A phenylalanine sits on a helix of a globin from Pseudoalteromonas, offering a binder a flat, oily ring in a patch bordered by charged side chains. That globin was the target here, and the binder was a 63-residue miniprotein. Nothing was measured in a lab: every structure and every effect on binding was computed.

Target sequence: MKFNTEIKKQLLRSINIIKPNFHCFTFTFQMQLKRQPLLMQCPSSEALNENSYLLYCALERTIMHIDNLHSVTPFIHHHANNLSKLGISHQDVTLLCNAFLASLKIHLKDYMTPTLEQNWRRAIRIFTNIITSYLFKTSNVVSLTDYSQKQLSS

Starting binder: MVLDYPNVRRLYEENPEFREFIDEDKEFIDLLFKHFGDFSNEELFEQVLEFFRVWKKYKERRQ

Predicted complex (target, then binder):
Amino acid sequence: MKFNTEIKKQLLRSINIIKPNFHCFTFTFQMQLKRQPLLMQCPSSEALNENSYLLYCALERTIMHIDNLHSVTPFIHHHANNLSKLGISHQDVTLLCNAFLASLKIHLKDYMTPTLEQNWRRAIRIFTNIITSYLFKTSNVVSLTDYSQKQLSS
Amino acid sequence: MVLDYPNVRRLYEENPEFREFIDEDKEFIDLLFKHFGDFSNEELFEQVLEFFRVWKKYKERRQ
């Protein structure tokens, strides 16, 4: 399903709402990460806070291209590589998304309607599918596991 | 809400810069305490101190 102009506008407005105090959002996010049973190395609060502006720019750029994320695939892969250095697992991707969405709900307050939340969940799913395909694609290993019994595990 | 915590109140009364921090960002700090009530009082106080360090860096960049 496509993100029409109105949905993309609402996603961008969400970002504009958190922009003036993005350092507060990143602090909320790091606190939400402490609630998640991450397998990866949890990013330090210092790393998140010192890079808060860069994280905002990455978020804004991603949402600006949400209707064609393939146009920014090298950008997405760059950030995926940084996550890989922290030991991110497939399970951690979901946990990071939980922390991100919980942080949005806190900072967007009444602007976060059930419909907007569903659209954020859709955007997150598309983004994470690109990341998980890149990080956990098994083309070098899966070709050895294409036998009939191993196809049942996918 | 945040000033109901003895360690926070003690520092608020003793430190003018911390007082400025709390007064400026009270809404956000109260929001954190509202949503992270499962954290211990010690953990919440440590998070307030960490955010105070963040606020000081942000204040320096605005000047």

The phenylalanine is the target's F27. The starting binder met it with F28 and L32 from helix 2 and with Q47, E50 and F51 from helix 3, while the loop between those helices lay against the target's M31 and R35. Each step made one or more swaps in the working design, meaning the best binder so far.

As far as predicted binding went, the opening pair, H35L and F39D, was very detrimental. In helix 2, H35 had touched the target's I106 and made a backbone hydrogen bond to its R35, while F39 in the loop had rested on the target's M31 and K34. The variant could not be placed reliably. A charge beside methionine may have been costly, but the swaps were not tested separately, and both were dropped.

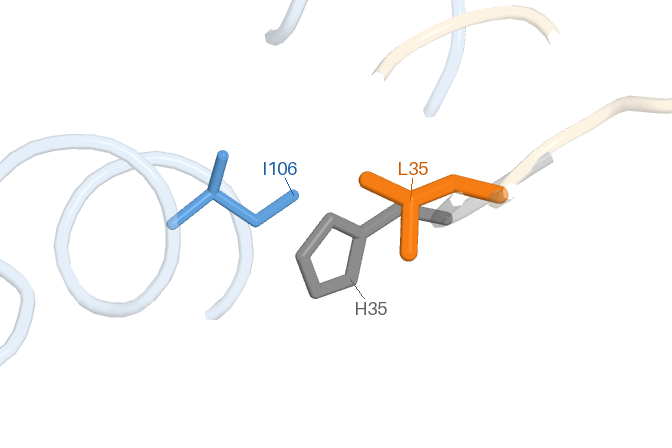
H35L beside the target's I106, with the old side chain in gray, the new one in orange and the target in blue. Here and below, any dashes link polar atoms that lie close in one sampled model; the description keeps to bonds found in a majority of the models.

It would seem that D38N, Q47Y and F51L left predicted affinity far lower. They removed the loop's salt bridge to the target's R35 and replaced helix 3 residues that had lain against its F27, including a glutamine bonded to its Q30. No dependable pose emerged, so the starting binder stayed.

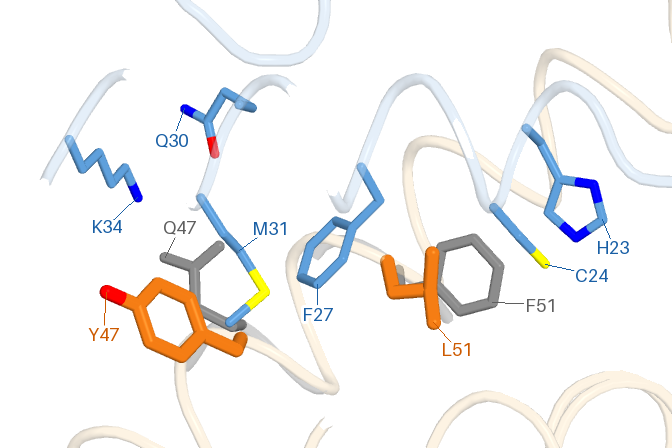
Q47Y and F51L near the target's H23, F27, Q30 and M31.

Modelled binding after E27V and E43Y deteriorated. The new tyrosine in helix 3 reached the target's K34, where glutamate had made no lasting contact, but valine in helix 2 gave up a salt bridge to the target's K109. The new packing perhaps failed to repay the lost charge pair, and neither swap was kept.

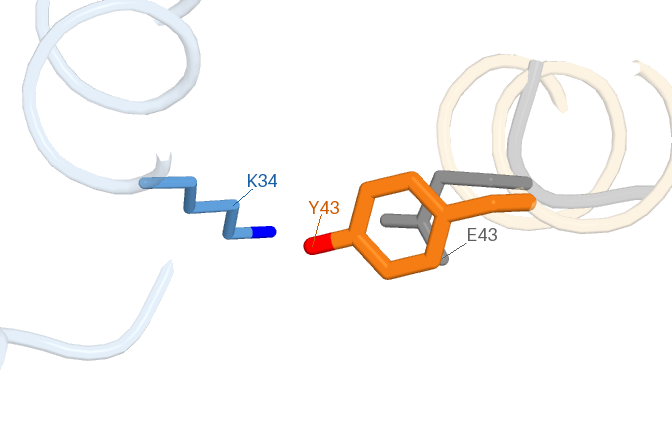
E43Y beside the target's K34.

Computationally, the binder carrying F51Y and V54Q bound more favorably than the working design, and replaced it. On helix 3, Y51 stayed against the target's H23 and F27 but left its C24. Position 54 traded the target's H23 and N49 for its F27 and a hydrogen bond to its Q30, while the binder's E50 stopped packing against the target's S45. Side chains able to both pack and hydrogen-bond may suit this partly polar surface.

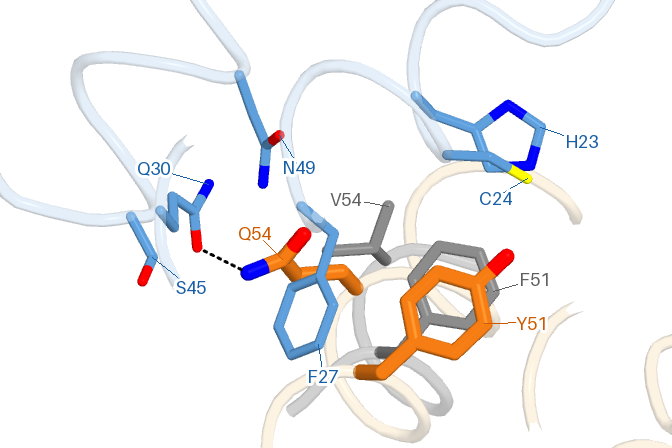
F51Y and V54Q with the target's H23, F27, Q30 and N49.

The binder was next altered by E50I. Its predicted grip tightened, and the swap was carried forward. Both side chains leaned on the target's F27 from helix 3, but isoleucine is plausibly a better neighbor for an aromatic ring than a carboxylate, which prefers water. The gain came even though the binder's Q47 lost touch with the target's K34, and its Q54 lost the bond to the target's Q30.

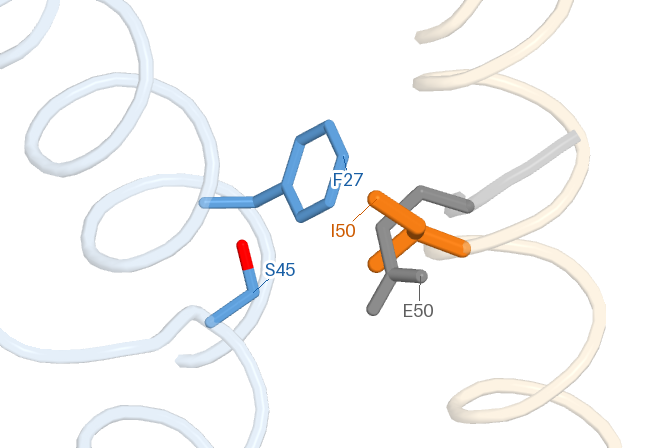
E50I with the target's F27 and S45.

The variant with F28Y, L32I and Y51K showed a gain in computed affinity and became the working design. Y28 preserved the ring's contacts with the target's C24, F27 and H107, adding hydrogen bonds to its T28 and to the backbone of its C24 and T28. I32 withdrew from the target's F27 and T28 but held its M31, and K51 left the target's H23 but held its F27. Elsewhere, the target's K34 parted from the binder's F39 and paired with the binder's E43. The new hydroxyl is an appealing explanation, though all three swaps share the credit.

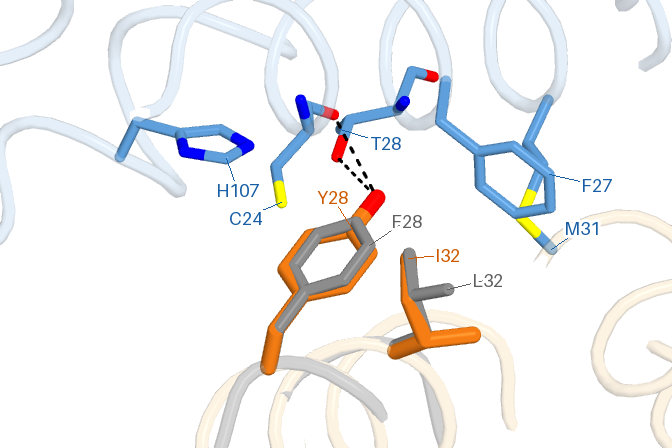
F28Y and L32I among the target's C24, F27, T28, M31 and H107.

For predicted binding, F36H was strongly detrimental and was discarded. This loop phenylalanine had spanned the target's T28, M31, Q32, R35 and I106. Histidine hydrogen-bonded to that Q32 but let go of T28 and I106, and the binder's Y28 lost its backbone bonds and its hold on the target's F27. The spot seems to favor a larger, oilier ring.

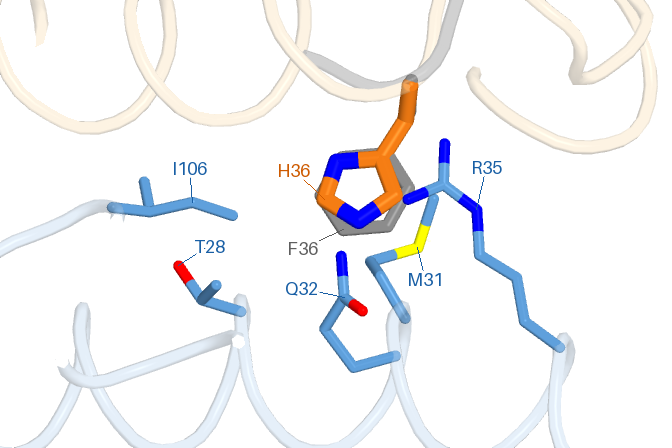
F36H among the target's T28, M31, Q32, R35 and I106.

Together, L31W, R53S and K57H appeared to leave modelled affinity much lower, and were set aside. Tryptophan in helix 2 touched the target's I106, as leucine had. On helix 3, however, R53 and K57 had each formed a salt bridge with the target's E46, and their replacements found no regular partner. Bridges to the target's K109 and K34 also vanished, suggesting that lost charge pairing contributed.

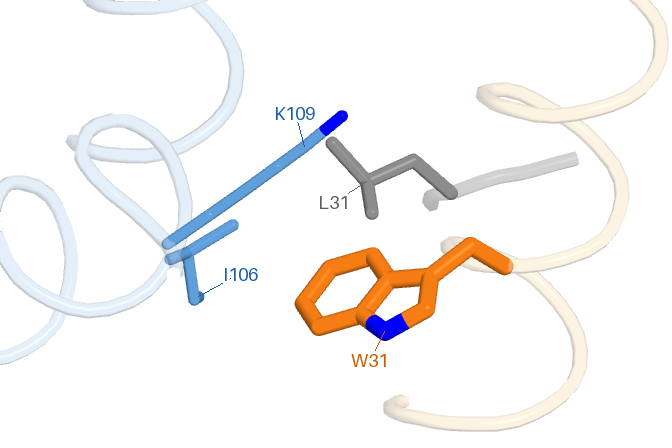
L31W near the target's I106 and K109.

Predicted binding after K57E alone deteriorated sharply, so lysine stayed. Reversing the charge broke the salt bridge to the target's E46 and probably introduced repulsion. The binder's Y28 also lost its backbone bonds and its contact with the target's F27, so the effect may have spread across the interface.

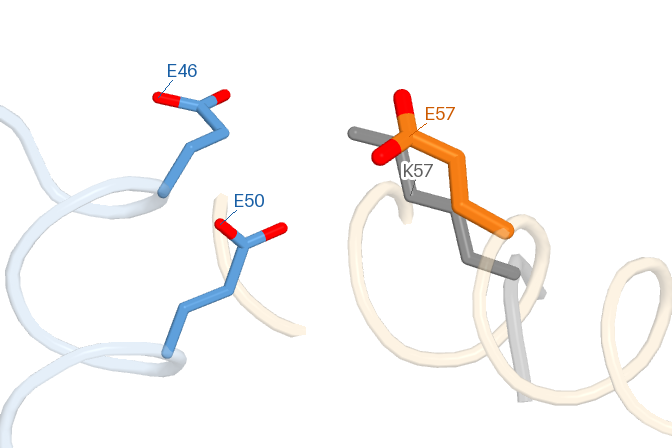
K57E near the target's E46 and E50.

In the model, the binder carrying Y28H and Q54V bound far less favorably than the working design, which was retained. H28 kept some of tyrosine's hydrogen bonds but lost the target's H107 and the bond to its T28 backbone. V54 still touched the target's N49, without the contact to its F27 or the hydrogen bond to its S45 that glutamine had by then. Shorter reach at either position could be responsible.

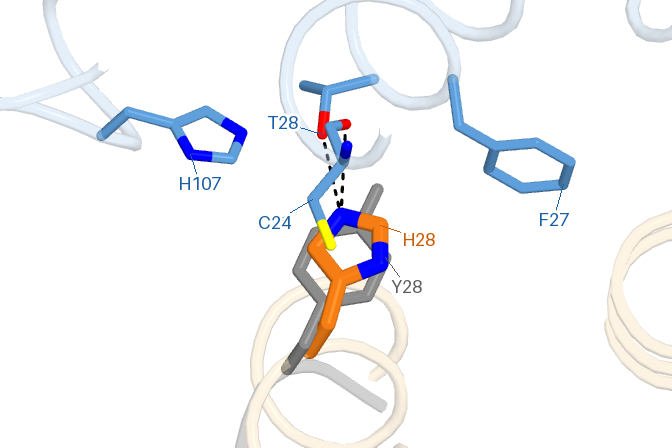
Y28H with the target's C24, F27, T28 and H107.

The next step brought Y28V and Q47L. The expected grip loosened greatly, and both were dropped. Valine lacks the ring and hydroxyl that had engaged the target's C24 and T28, while leucine replaced a glutamine lying on its F27 and M31. With the pose uncertain, the new contacts could not be read.

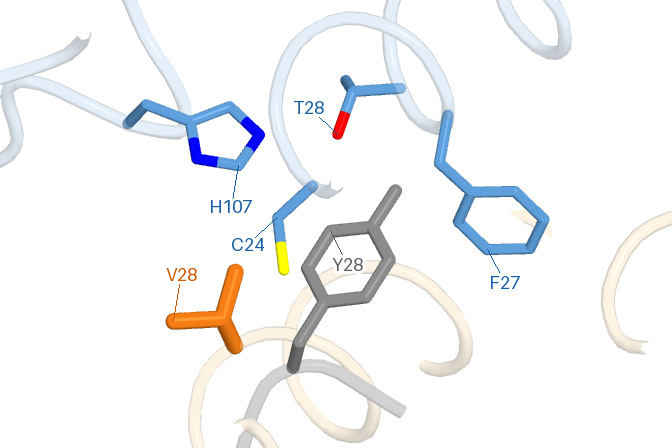
Y28V with the target's C24, F27, T28 and H107.

Combining E43A and K51T gave a loss in computed affinity, and the working design stood. T51 added the target's H23 to the existing contact with its F27, but alanine could not maintain the salt bridge to its K34. The binder's Y28 again shed its backbone bonds and its contact with the target's F27. Those losses may have outweighed the added packing.

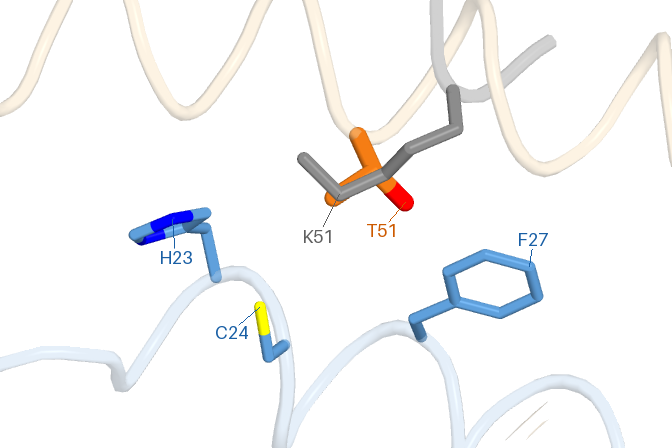
K51T near the target's H23, C24 and F27.

As far as modelled binding went, Y58N was highly detrimental and was not kept. This helix 3 tyrosine had lain against the target's H23 and N49, hydrogen-bonding to the latter, whereas asparagine made no persistent contact. The binder's I50 and Q54 also came away from the target's F27, as though the ring had helped seat the helix.

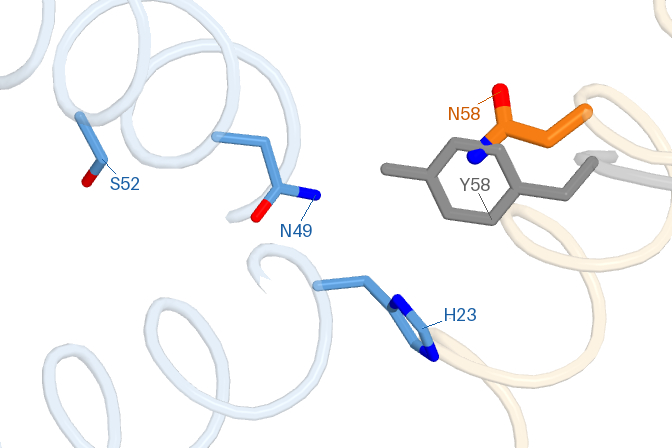
Y58N near the target's H23, N49 and S52.

It would seem that F39Y and Q54R left predicted affinity far lower, so neither was adopted. F39 had been resting on the target's M31 and R35, and Q54 had fitted among its F27, S45 and N49. Both replacements are bulkier and might crowd the interface, but there was no trustworthy pose to confirm it.

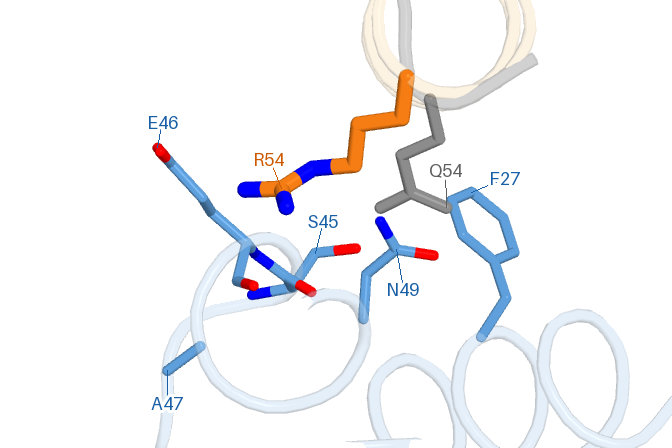
Q54R, with the variant laid onto the earlier design's pose, near the target's F27, S45, E46 and N49.

The binder was then altered by Y28M, E43W and K51M. Its computed grip loosened severely, and all three were rejected. The swaps removed tyrosine's hydrogen-bonding group, the charge paired with the target's K34, and a lysine lying on its F27. The model settled on no clear arrangement, leaving the blame unassigned.

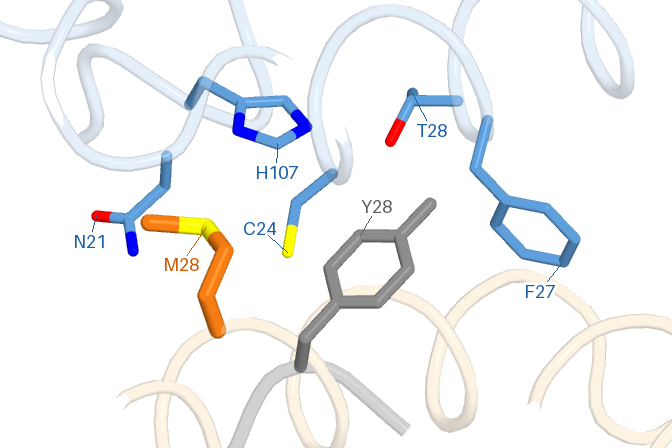
Y28M with the target's N21, C24, F27, T28 and H107.

Predicted binding after L44Q and I50M deteriorated steeply, and the working design was unchanged. On helix 3, L44 had only grazed the target's M31, while I50 had sat against its F27. Glutamine might have disturbed the binder's own packing, or flexible methionine might have fitted less well. Without a reliable pose, the contacts could not say.

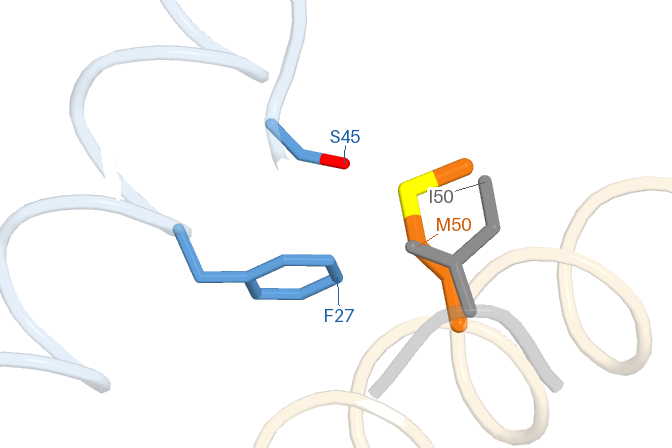
I50M with the target's F27 and S45.

The best design overall came from the sixth step and was predicted to bind far better than the start. It differed from the start by F28Y, L32I, E50I, F51K and V54Q.

Final binder: MVLDYPNVRRLYEENPEFREFIDEDKEYIDLIFKHFGDFSNEELFEQVLIKFRQWKKYKERRQ

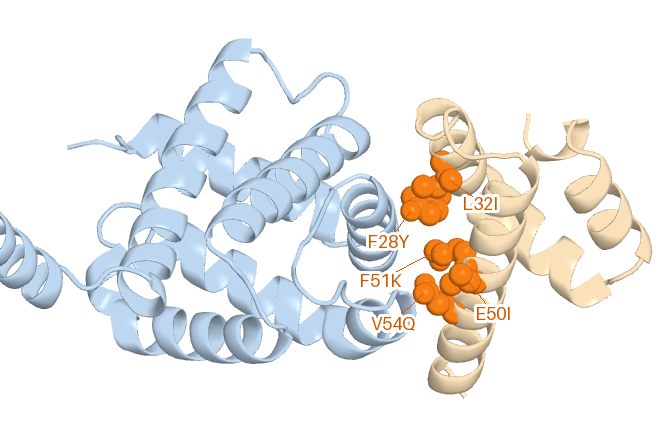
The whole final complex, with the target in pale blue, the binder in pale orange and the side chains that differ from the start as orange spheres.

For this target, the predictions favor a binder that surrounds the target's F27 and M31 with nonpolar surface and adds polar partners at the edges. On the binder, that means a tyrosine at 28 that both packs and hydrogen-bonds, phenylalanine over histidine at 36, isoleucine over glutamate at 50, and tyrosine over asparagine at 58. The last three preferences rest on single swaps, while support for the binder's Y28, F39 and Q54 comes from combined ones.

Around that center, the predictions favor complementary charge: positive side chains at binder positions 53 and 57 facing the target's E46, and negative ones at 27, 38 and 43 facing its K109, R35 and K34, although only 57 was tested alone. They argue against shrinking the interface's aromatic rings, giving up salt bridges for a little extra packing, or pointing an acid at the target's E46.